Mutants of a minibinder against a halobacterial output domain

The target was the Halobacterial output domain-containing protein.

Target sequence: MEADPDIVGNEFAESLEAACRTTVGDSLRSITYFTPESFAQVYLRSDLDSDADLAGFVEHETDGFRAKRAYRGSELGDYAFTIRAFENGYLTRVTVDGHGVFVTTDGLTMRRSEDVASALQTVLSEREVPQRA

Starting binder sequence: MKKKEYSLETIERLGKSINRLAKNVARRIKERKGGKPSKKQIEMMQLIIKLRIRLIEMIKEYLQ

The two are predicted to dock like this:
């Protein structure tokens, strides 16, 4: 998995941030977009270290495309999103059509994580996955 | 005094971002054959409405 900031343009990054911040406000820590091959952190709150919420998370969270395929056809329906709780915050992950985002937040608000995931699904679904040459 | 969850800077930035998002979605719709939005673009327009409503709520809370 390789960092590639060019896979997300300014308009797309703004869409992702708007989808999250209107729901979680200043509890928003970071937003990382990914494809099967690449990732880019598109937002990082200014009080955090430059590598916060990235190393280690990227390798684990970007592996989720295979799991989505494994769940297809269940009686619960298609995969929607993942929430992970940590001692000091939450991670919310969404994958749609071969790309995804994971978002980290302070605080403990499960309802707001559902709202963020729904907004992110809409943004991801409208955009096509970038193609690398 | 209640602690605000966000600043005036956040409100201003979100307002500008939502307006640019709306403009860019509208541009992509016009570029489609026949100028009709796709189902996914309709969902984006619905999301934009929701985001604007949330922004109004944020402004009201800031002014309290």
């Amino acid at each position: 998995m390789e960092a590639d900031p060019d896979i997300v343009g300014n308009e797309f990054a703004e869409s992702l941030e708007a989808a999250c911040r209107t729901t979680v406000g200043d509890s928003l820590r970071s937003i990382t977009y990914f494809t099967p091959e690449s990732f880019a952190q598109v937002y990082l709150r200014s009080d955090l270290d430059s590598d916060a919420d990235l190393a280690g998370f990227v390798e684990h969270e970007t592996d989720g495309f295979r799991a989505k395929r494994a769940y297809r056809g269940s009686e619960l329906g298609d995969y929607a999103f993942t929430i992970r709780a940590f001692e000091n915050g939450y991670l919310t992950r969404v994958t749609v059509d071969g790309h995804g985002v994971f978002v980290t937040t302070d605080g403990l608000t499960m309802r707001r994580s559902e709202d963020v995931a729904s907004a992110l699904q809409t943004v991801l679904s409208e955009r096509e996955v970038p193609q690398r040459a | 005094m209640k602690k605000k969850e966000y600043s005036l800077e956040t409100i201003e930035r979100l307002g500008k971002s939502i307006n640019r998002l709306a403009k860019n979605v509208a541009r992509r719709i016009k570029e489609r054959k026949g100028g009709k939005p796709s189902k996914k673009q309709i969902e984006m327009m619905q999301l934009i409405i929701k985001l604007r409503i949330r922004l109004i709520e944020m402004i009201k809370e800031y002014l309290q």

All structures and binding outcomes described here were predicted by computation, and none was measured.

The first mutant changed asparagine 24 to leucine in the binder's first helix, where the asparagine had rested against target Glu11. According to the prediction, the mutation made the binder worse at holding the target. No reliable pose emerged to show new contacts, but a purely hydrocarbon side chain may have been a poor neighbour for the charged glutamate. The starting design remained the parent.

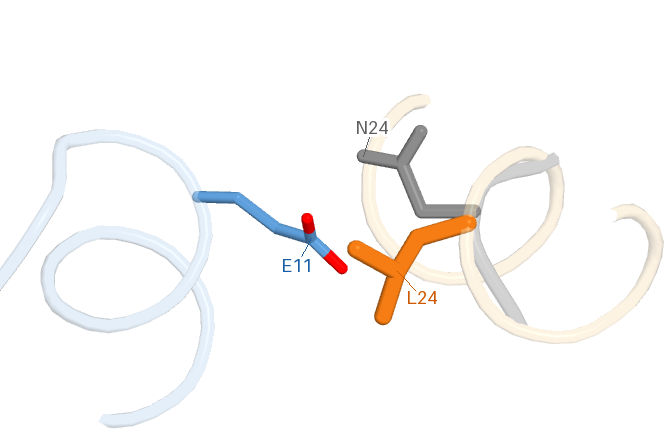
Asparagine 24 to leucine, overlaid on the parent's pose near target Glu11, with the old side chain in gray, the new one in orange and the target in blue. Each close-up shows one of several predicted models, with close polar atoms joined by dashes; only those that persist from model to model count as bonds in the text.

Threonine 10 to arginine altered a first-helix residue that had only grazed target Arg21 and Asp26. The predicted grip on the target loosened, and the mutation was dropped. The mutant could not be placed with confidence, so the cause was uncertain. Repulsion from target Arg21 may have outweighed any attraction to Asp26.

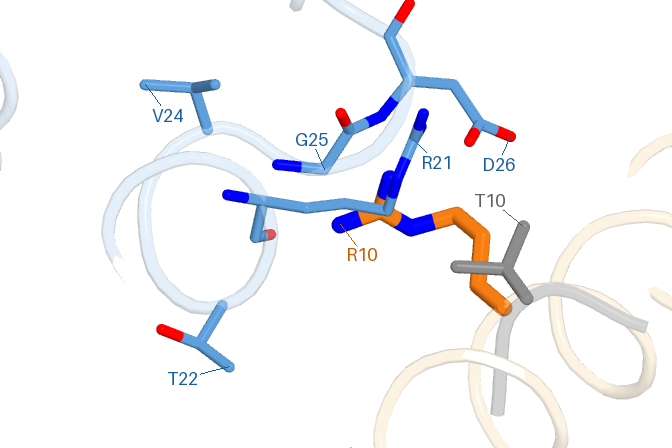
Threonine 10 to arginine, overlaid on the parent's pose, with target Arg21, Thr22, Gly25 and Asp26.

Leucine 14 to serine, also in the first helix, replaced a side chain that had lain against target Arg21 and Thr22. The computed result was a better binder, which became the parent. Ser14 kept the contact with target Thr22. Binder Tyr6 and Thr10 settled against target Gly25, and binder Ser7 gained a backbone hydrogen bond to target Asp26, while binder Lys40 and Gln41 lost contacts with target Asp97 and Glu126, respectively. The smaller residue probably let the binder's N-terminal end approach the target loop.

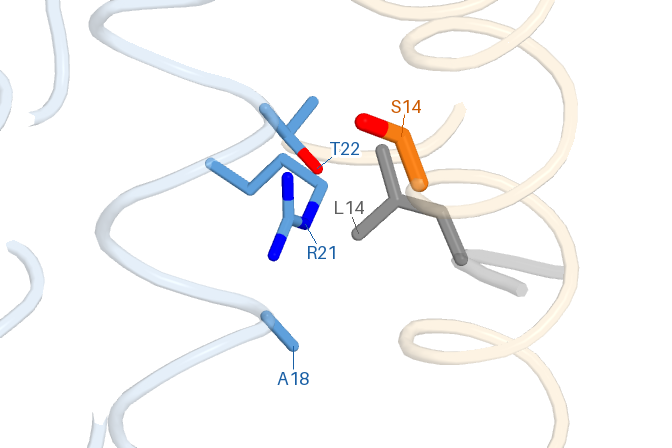
Leucine 14 to serine, with target Ala18, Arg21 and Thr22.

In the second helix, glutamate 43 to histidine changed a residue in marginal contact with target Thr122. The modelled binder appeared to bind just as tightly, and the parent was kept. Histidine made the same faint contact, suggesting that this position contributed little with either side chain.

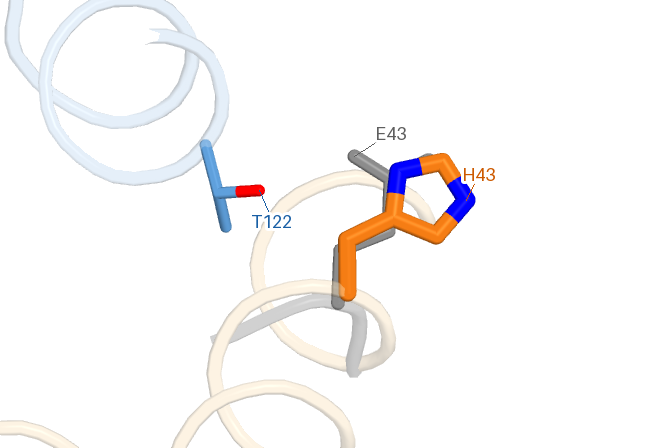
Glutamate 43 to histidine, beside target Thr122.

Methionine 58 to leucine lay farther along the second helix, where the methionine had leaned on target Thr22. The prediction left the binder no better or worse at holding the target, so methionine stayed. Leu58 only brushed target Thr22, and the salt bridge from binder Arg54 to target Asp115 disappeared. Neither that bridge nor the closer packing seemed essential.

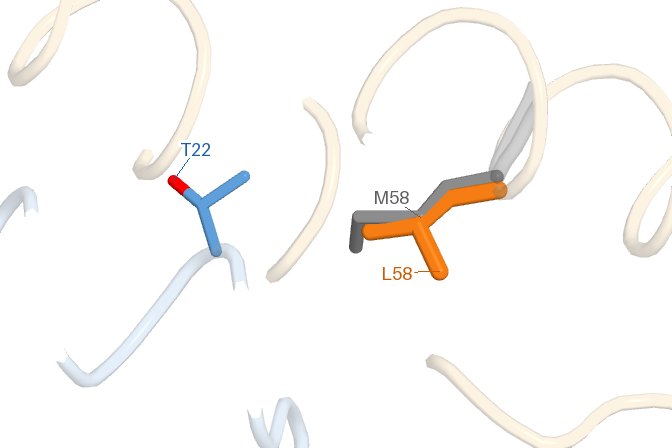
Methionine 58 to leucine, beside target Thr22.

Valine 25 to leucine enlarged a first-helix residue that had no consistent contact with the target. The mutant's predicted grip tightened, and it became the parent. Leu25 made no lasting contact either, but binder Gln41 now packed against target Glu126 and hydrogen-bonded to it, and binder Thr10 met target Asp26. The bridge from binder Arg54 to target Asp115 was lost. The benefit was presumably indirect, perhaps through the way the binder's helices fitted together.

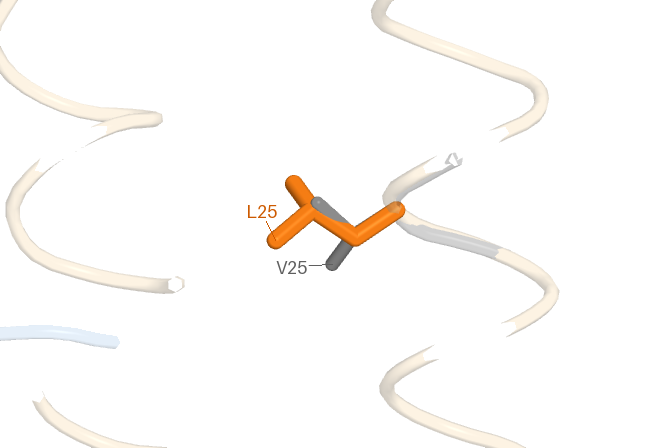
Valine 25 to leucine, with no target residue near enough to be drawn.

Serine 17 to leucine came in the middle of the first helix, where the serine had touched target Ala18. The prediction was a far better binder, and the mutation was carried into the new parent. Leu17 spread across target Glu14, Glu17 and Ala18. Binder Ser7 added a hydrogen bond to target Asp26 as binder Thr10 stopped packing there, and the charge of binder Arg13 no longer sat close to that of target Arg21. Leucine probably filled space that serine had left open, covering the alanine's methyl group and the hydrocarbon stems of the glutamates.

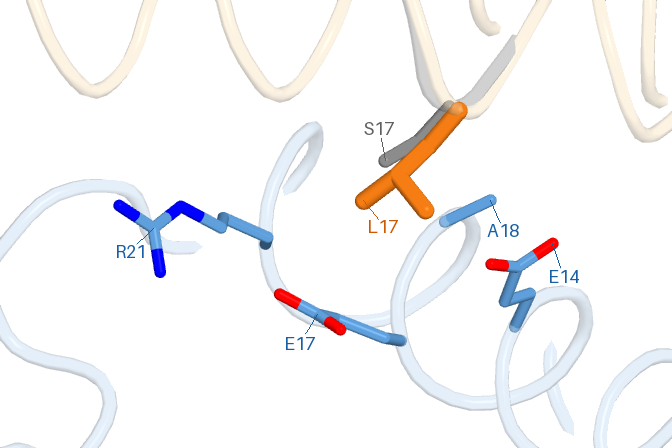
Serine 17 to leucine, with target Glu14, Glu17, Ala18 and Arg21.

Lysine 40 to glutamine removed a charge from a second-helix residue lying against target Ser125 and Glu126. With glutamine, the binder was predicted to bind just as tightly, and the parent did not change. Gln40 touched the same target residues, so this contact apparently did not need a positive charge.

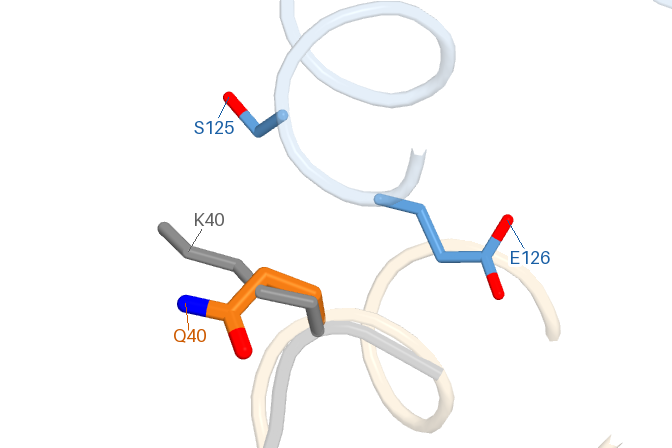
Lysine 40 to glutamine, with target Ser125 and Glu126.

Arginine 13 to aspartate reversed a charge in the first helix. The arginine had formed a salt bridge with target Glu17 and lain alongside target Arg21. In the prediction, the mutation made the binder worse at holding the target, and it was set aside. Asp13 paired with target Arg21 instead, which binder Leu17 now also touched. The new pairing apparently could not replace the long arginine's packing and its bridge to target Glu17.

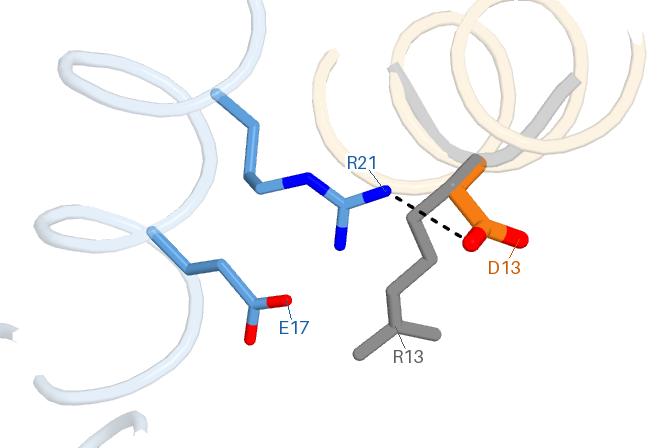
Arginine 13 to aspartate, with target Glu17 and Arg21.

Leucine 51 to glycine removed a second-helix side chain that had covered target Ala19 and Thr22. The computed grip loosened, so leucine was retained. Gly51 scarcely reached target Thr22, and binder Ser14 and Arg54 lost their packing on that threonine, although binder Ile18 gained some. Glycine probably left a hollow in the interface, and its flexibility may also have weakened the helix.

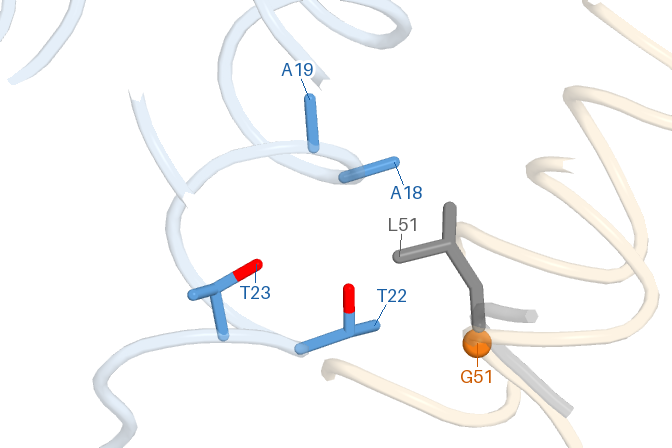
Leucine 51 to glycine, with target Ala18, Ala19, Thr22 and Thr23.

Leucine 21 to methionine exchanged a first-helix residue that had sat against target Ser15. No change in binding was predicted, and the parent stood. Met21 lightly touched target Ser15, Ala18 and Val123, and binder Arg28 was no longer near the like charge of target Arg127. A flexible hydrophobic residue of similar size seemed an adequate substitute.

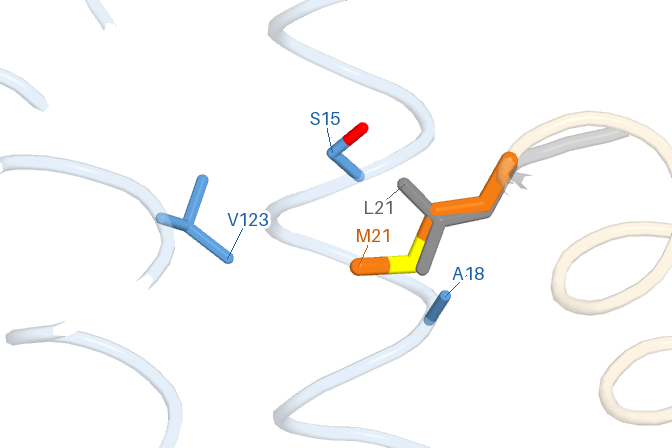
Leucine 21 to methionine, with target Ser15, Ala18 and Val123.

Arginine 13 to histidine again replaced the residue that bridged to target Glu17 and rested on target Arg21. The modelled binder appeared to bind less tightly, and arginine stayed. His13 hydrogen-bonded to target Glu17, but the packing on Arg21 was gone, as was that of binder Leu51 on target Ala19. Histidine is shorter and mostly neutral, so this result, like the aspartate one, suggested that the position benefited from reach and positive charge.

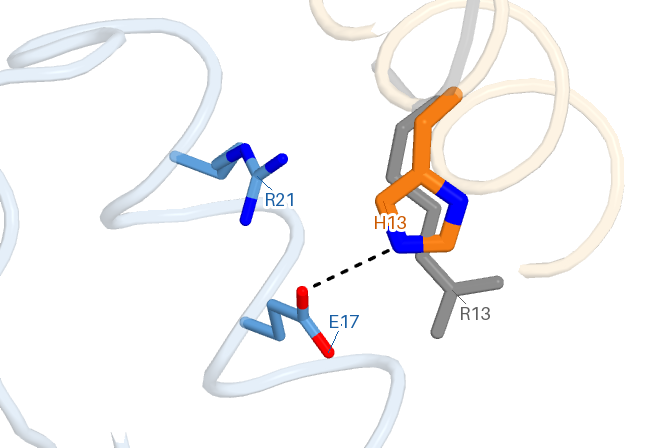
Arginine 13 to histidine, with target Glu17 and Arg21.

Threonine 10 to tryptophan put a large ring where, in this parent, the threonine touched target Gly25 and hydrogen-bonded to Asp26. By prediction, the binder was no better or worse at holding the target, and the mutation was not kept. Trp10 hydrogen-bonded to the backbone of target Arg21 and lay across Arg21, Gly25, Asp26, Leu28 and Tyr43. Among other rearrangements, binder Ser7 lost its hydrogen bonds to target Asp26, so gains and losses may have cancelled. Size alone thus seemed unlikely to explain the arginine result here, though that came from an earlier parent.

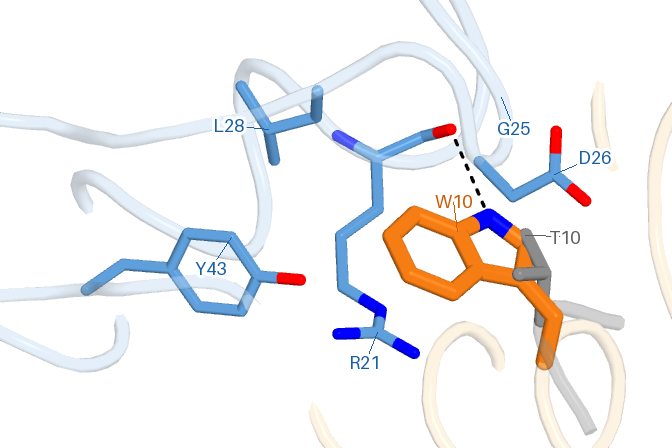
Threonine 10 to tryptophan, with target Arg21, Gly25, Asp26, Leu28 and Tyr43.

Leucine 51 to glutamate introduced a charge where the second helix met target Ala19 and Thr22. The mutant's predicted grip loosened, and it was discarded. Glu51 lay against target Ala18 and Thr22, and binder Ile18 took over from Ser14 in touching that threonine. Burying a carboxylate with no positive partner was probably costly. Together with the glycine result, this pointed to a need for nonpolar bulk.

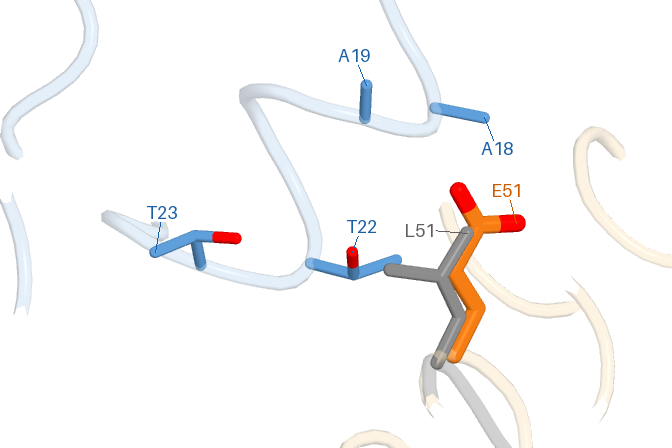
Leucine 51 to glutamate, with target Ala18, Ala19, Thr22 and Thr23.

Leucine 47 to alanine shortened a second-helix side chain that had nestled against target Ala119 and Thr122. The computed outcome was a far worse binder, and the parent was kept. Ala47 touched target Ser118 instead, and the binder shifted on the target. Binder Leu17 and Arg20 picked up contacts with target Ser15, while binder Ser7 and Thr10 lost theirs with target Asp26 and Gly25, respectively. Such distant effects suggested that Leu47 helped seat the whole binder.

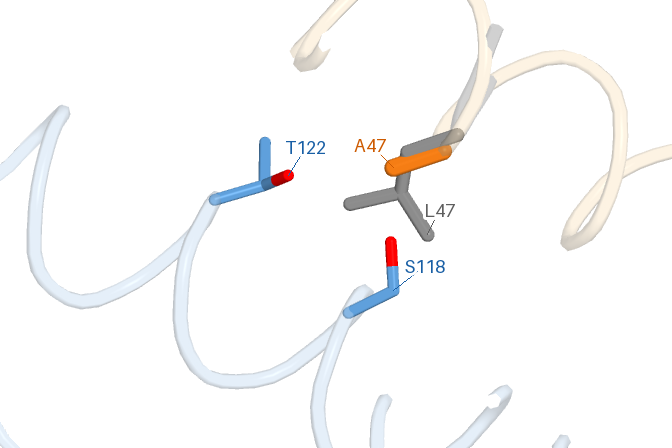
Leucine 47 to alanine, with the parent overlaid on the mutant's pose near target Ser118 and Thr122.

Arginine 54 to isoleucine replaced a second-helix residue that touched target Thr22 and sat near the like charge of target Arg112. With isoleucine, the binder was expected to bind just as tightly, and the mutation was not adopted. Ile54 still met target Thr22. Binder Lys50 gained a salt bridge to target Asp115, while binder Leu51 lost contact with target Ala19. Any electrostatic benefit may have been offset by the lost packing.

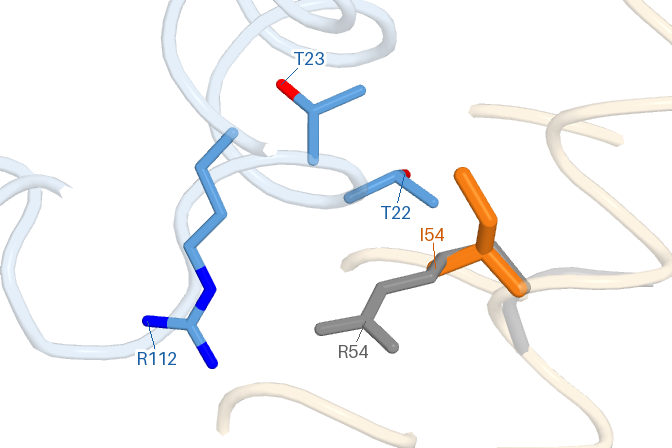
Arginine 54 to isoleucine, with target Thr22, Thr23 and Arg112.

Asparagine 24 to tyrosine returned to the first-helix position resting on target Glu11. According to the prediction, the binder held the target no better or worse, so asparagine remained. Tyr24 kept that contact and hydrogen-bonded to target Glu14, but binder Arg28 lost its salt bridge with target Glu11. Unlike the leucine tried in the starting design, tyrosine offered a polar group to this acidic patch, which may explain why it was tolerated.

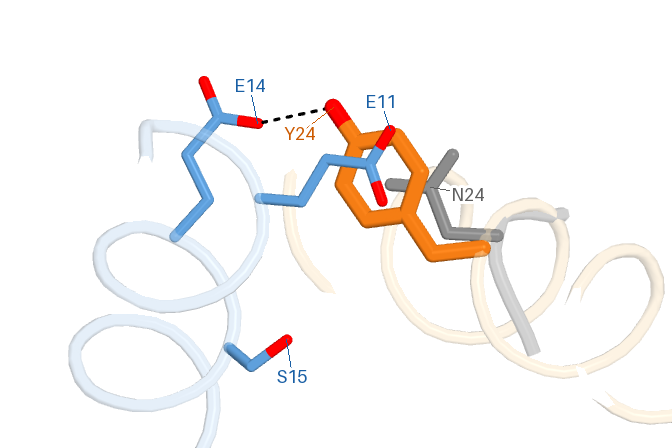
Asparagine 24 to tyrosine, with target Glu11, Glu14 and Ser15.

Glutamine 41 to arginine changed a second-helix residue that both packed against target Glu126 and hydrogen-bonded to it. The modelled grip loosened, and glutamine was retained. Arg41 kept the packing and formed a salt bridge with the same glutamate. These seemingly favorable contacts did not explain the result.

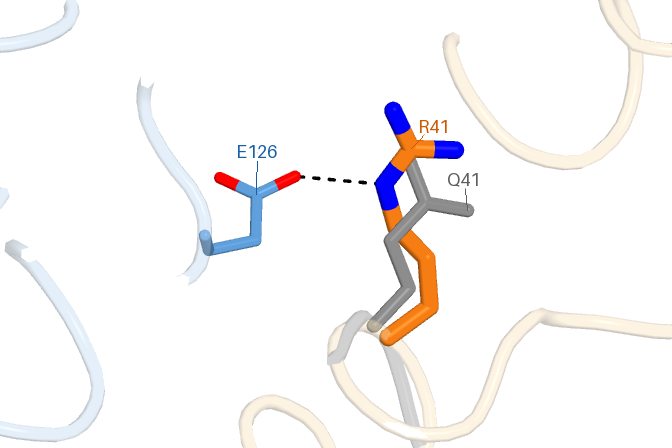
Glutamine 41 to arginine, beside target Glu126.

Leucine 25 to asparagine put a polar side chain at a first-helix position that, in this parent, just skimmed target Glu126. The prediction was a worse binder, and leucine stayed. Asn25 had no stable target contact, and binder Gln41 lost its hydrogen bond and packing with target Glu126. Those interactions had appeared when leucine replaced valine, supporting the inference that a larger hydrophobic residue here helped position binder Gln41.

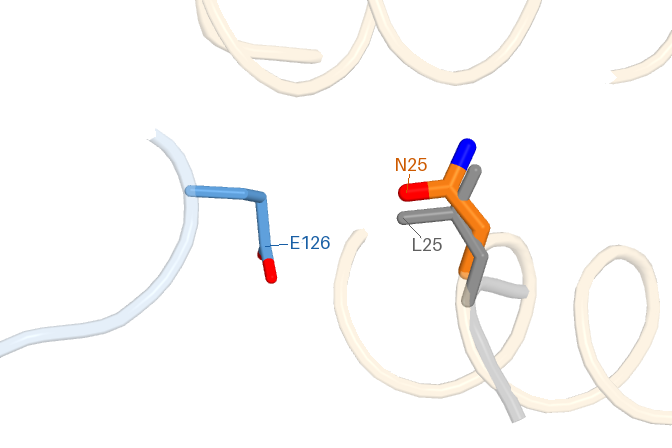
Leucine 25 to asparagine, with target Glu126.

The best design overall carried leucine 14 to serine, valine 25 to leucine and serine 17 to leucine. It was predicted to bind far better than the starting design, and its interface was modelled with confidence.

Final binder sequence: MKKKEYSLETIERSGKLINRLAKNLARRIKERKGGKPSKKQIEMMQLIIKLRIRLIEMIKEYLQ

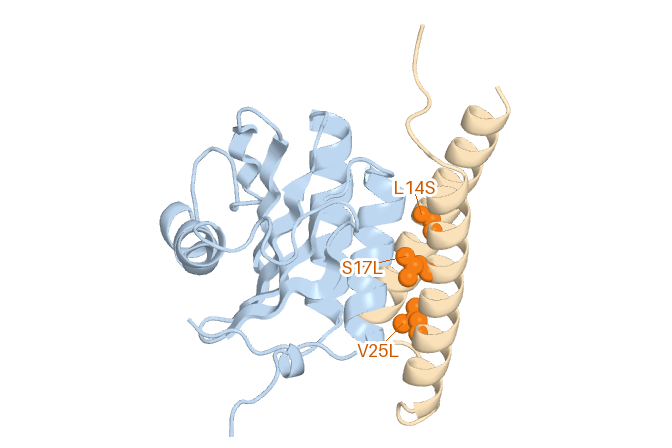
The whole final complex, with the target in pale blue, the binder in pale orange and the mutated side chains, Ser14, Leu17 and Leu25, as orange spheres.

Taken together, the predictions favored a nonpolar centre to the interface: binder Leu17 over target Ala18 and the neighbouring glutamates, binder Leu47 on target Ala119 and Thr122, and binder Leu51 on target Ala19 and Thr22. Binder positions 17 and 47 showed the largest effects, with leucine well ahead of a small residue at each. Bulk did not help everywhere. Serine was preferred to leucine at binder position 14, probably because it let the N-terminal end reach target Gly25 and Asp26. At position 25, leucine was preferred to valine or asparagine despite hardly meeting the target.

Around that centre, the predictions favored polar partners for the target's glutamates: binder Arg13 for target Glu17, binder Gln41 for target Glu126, and a side chain able to hydrogen-bond at binder position 24, near target Glu11. Binder Arg20, Arg27 and Arg28 also formed salt bridges but were never varied, while positions 21, 40, 43, 54 and 58 each tolerated the one substitution tried. The computed outcomes argued against shrinking binder Leu47 or Leu51, placing an acid at 51, trading Arg13 for a shorter neutral or acidic residue, and introducing arginine at 10 or 41, even with a target carboxylate nearby.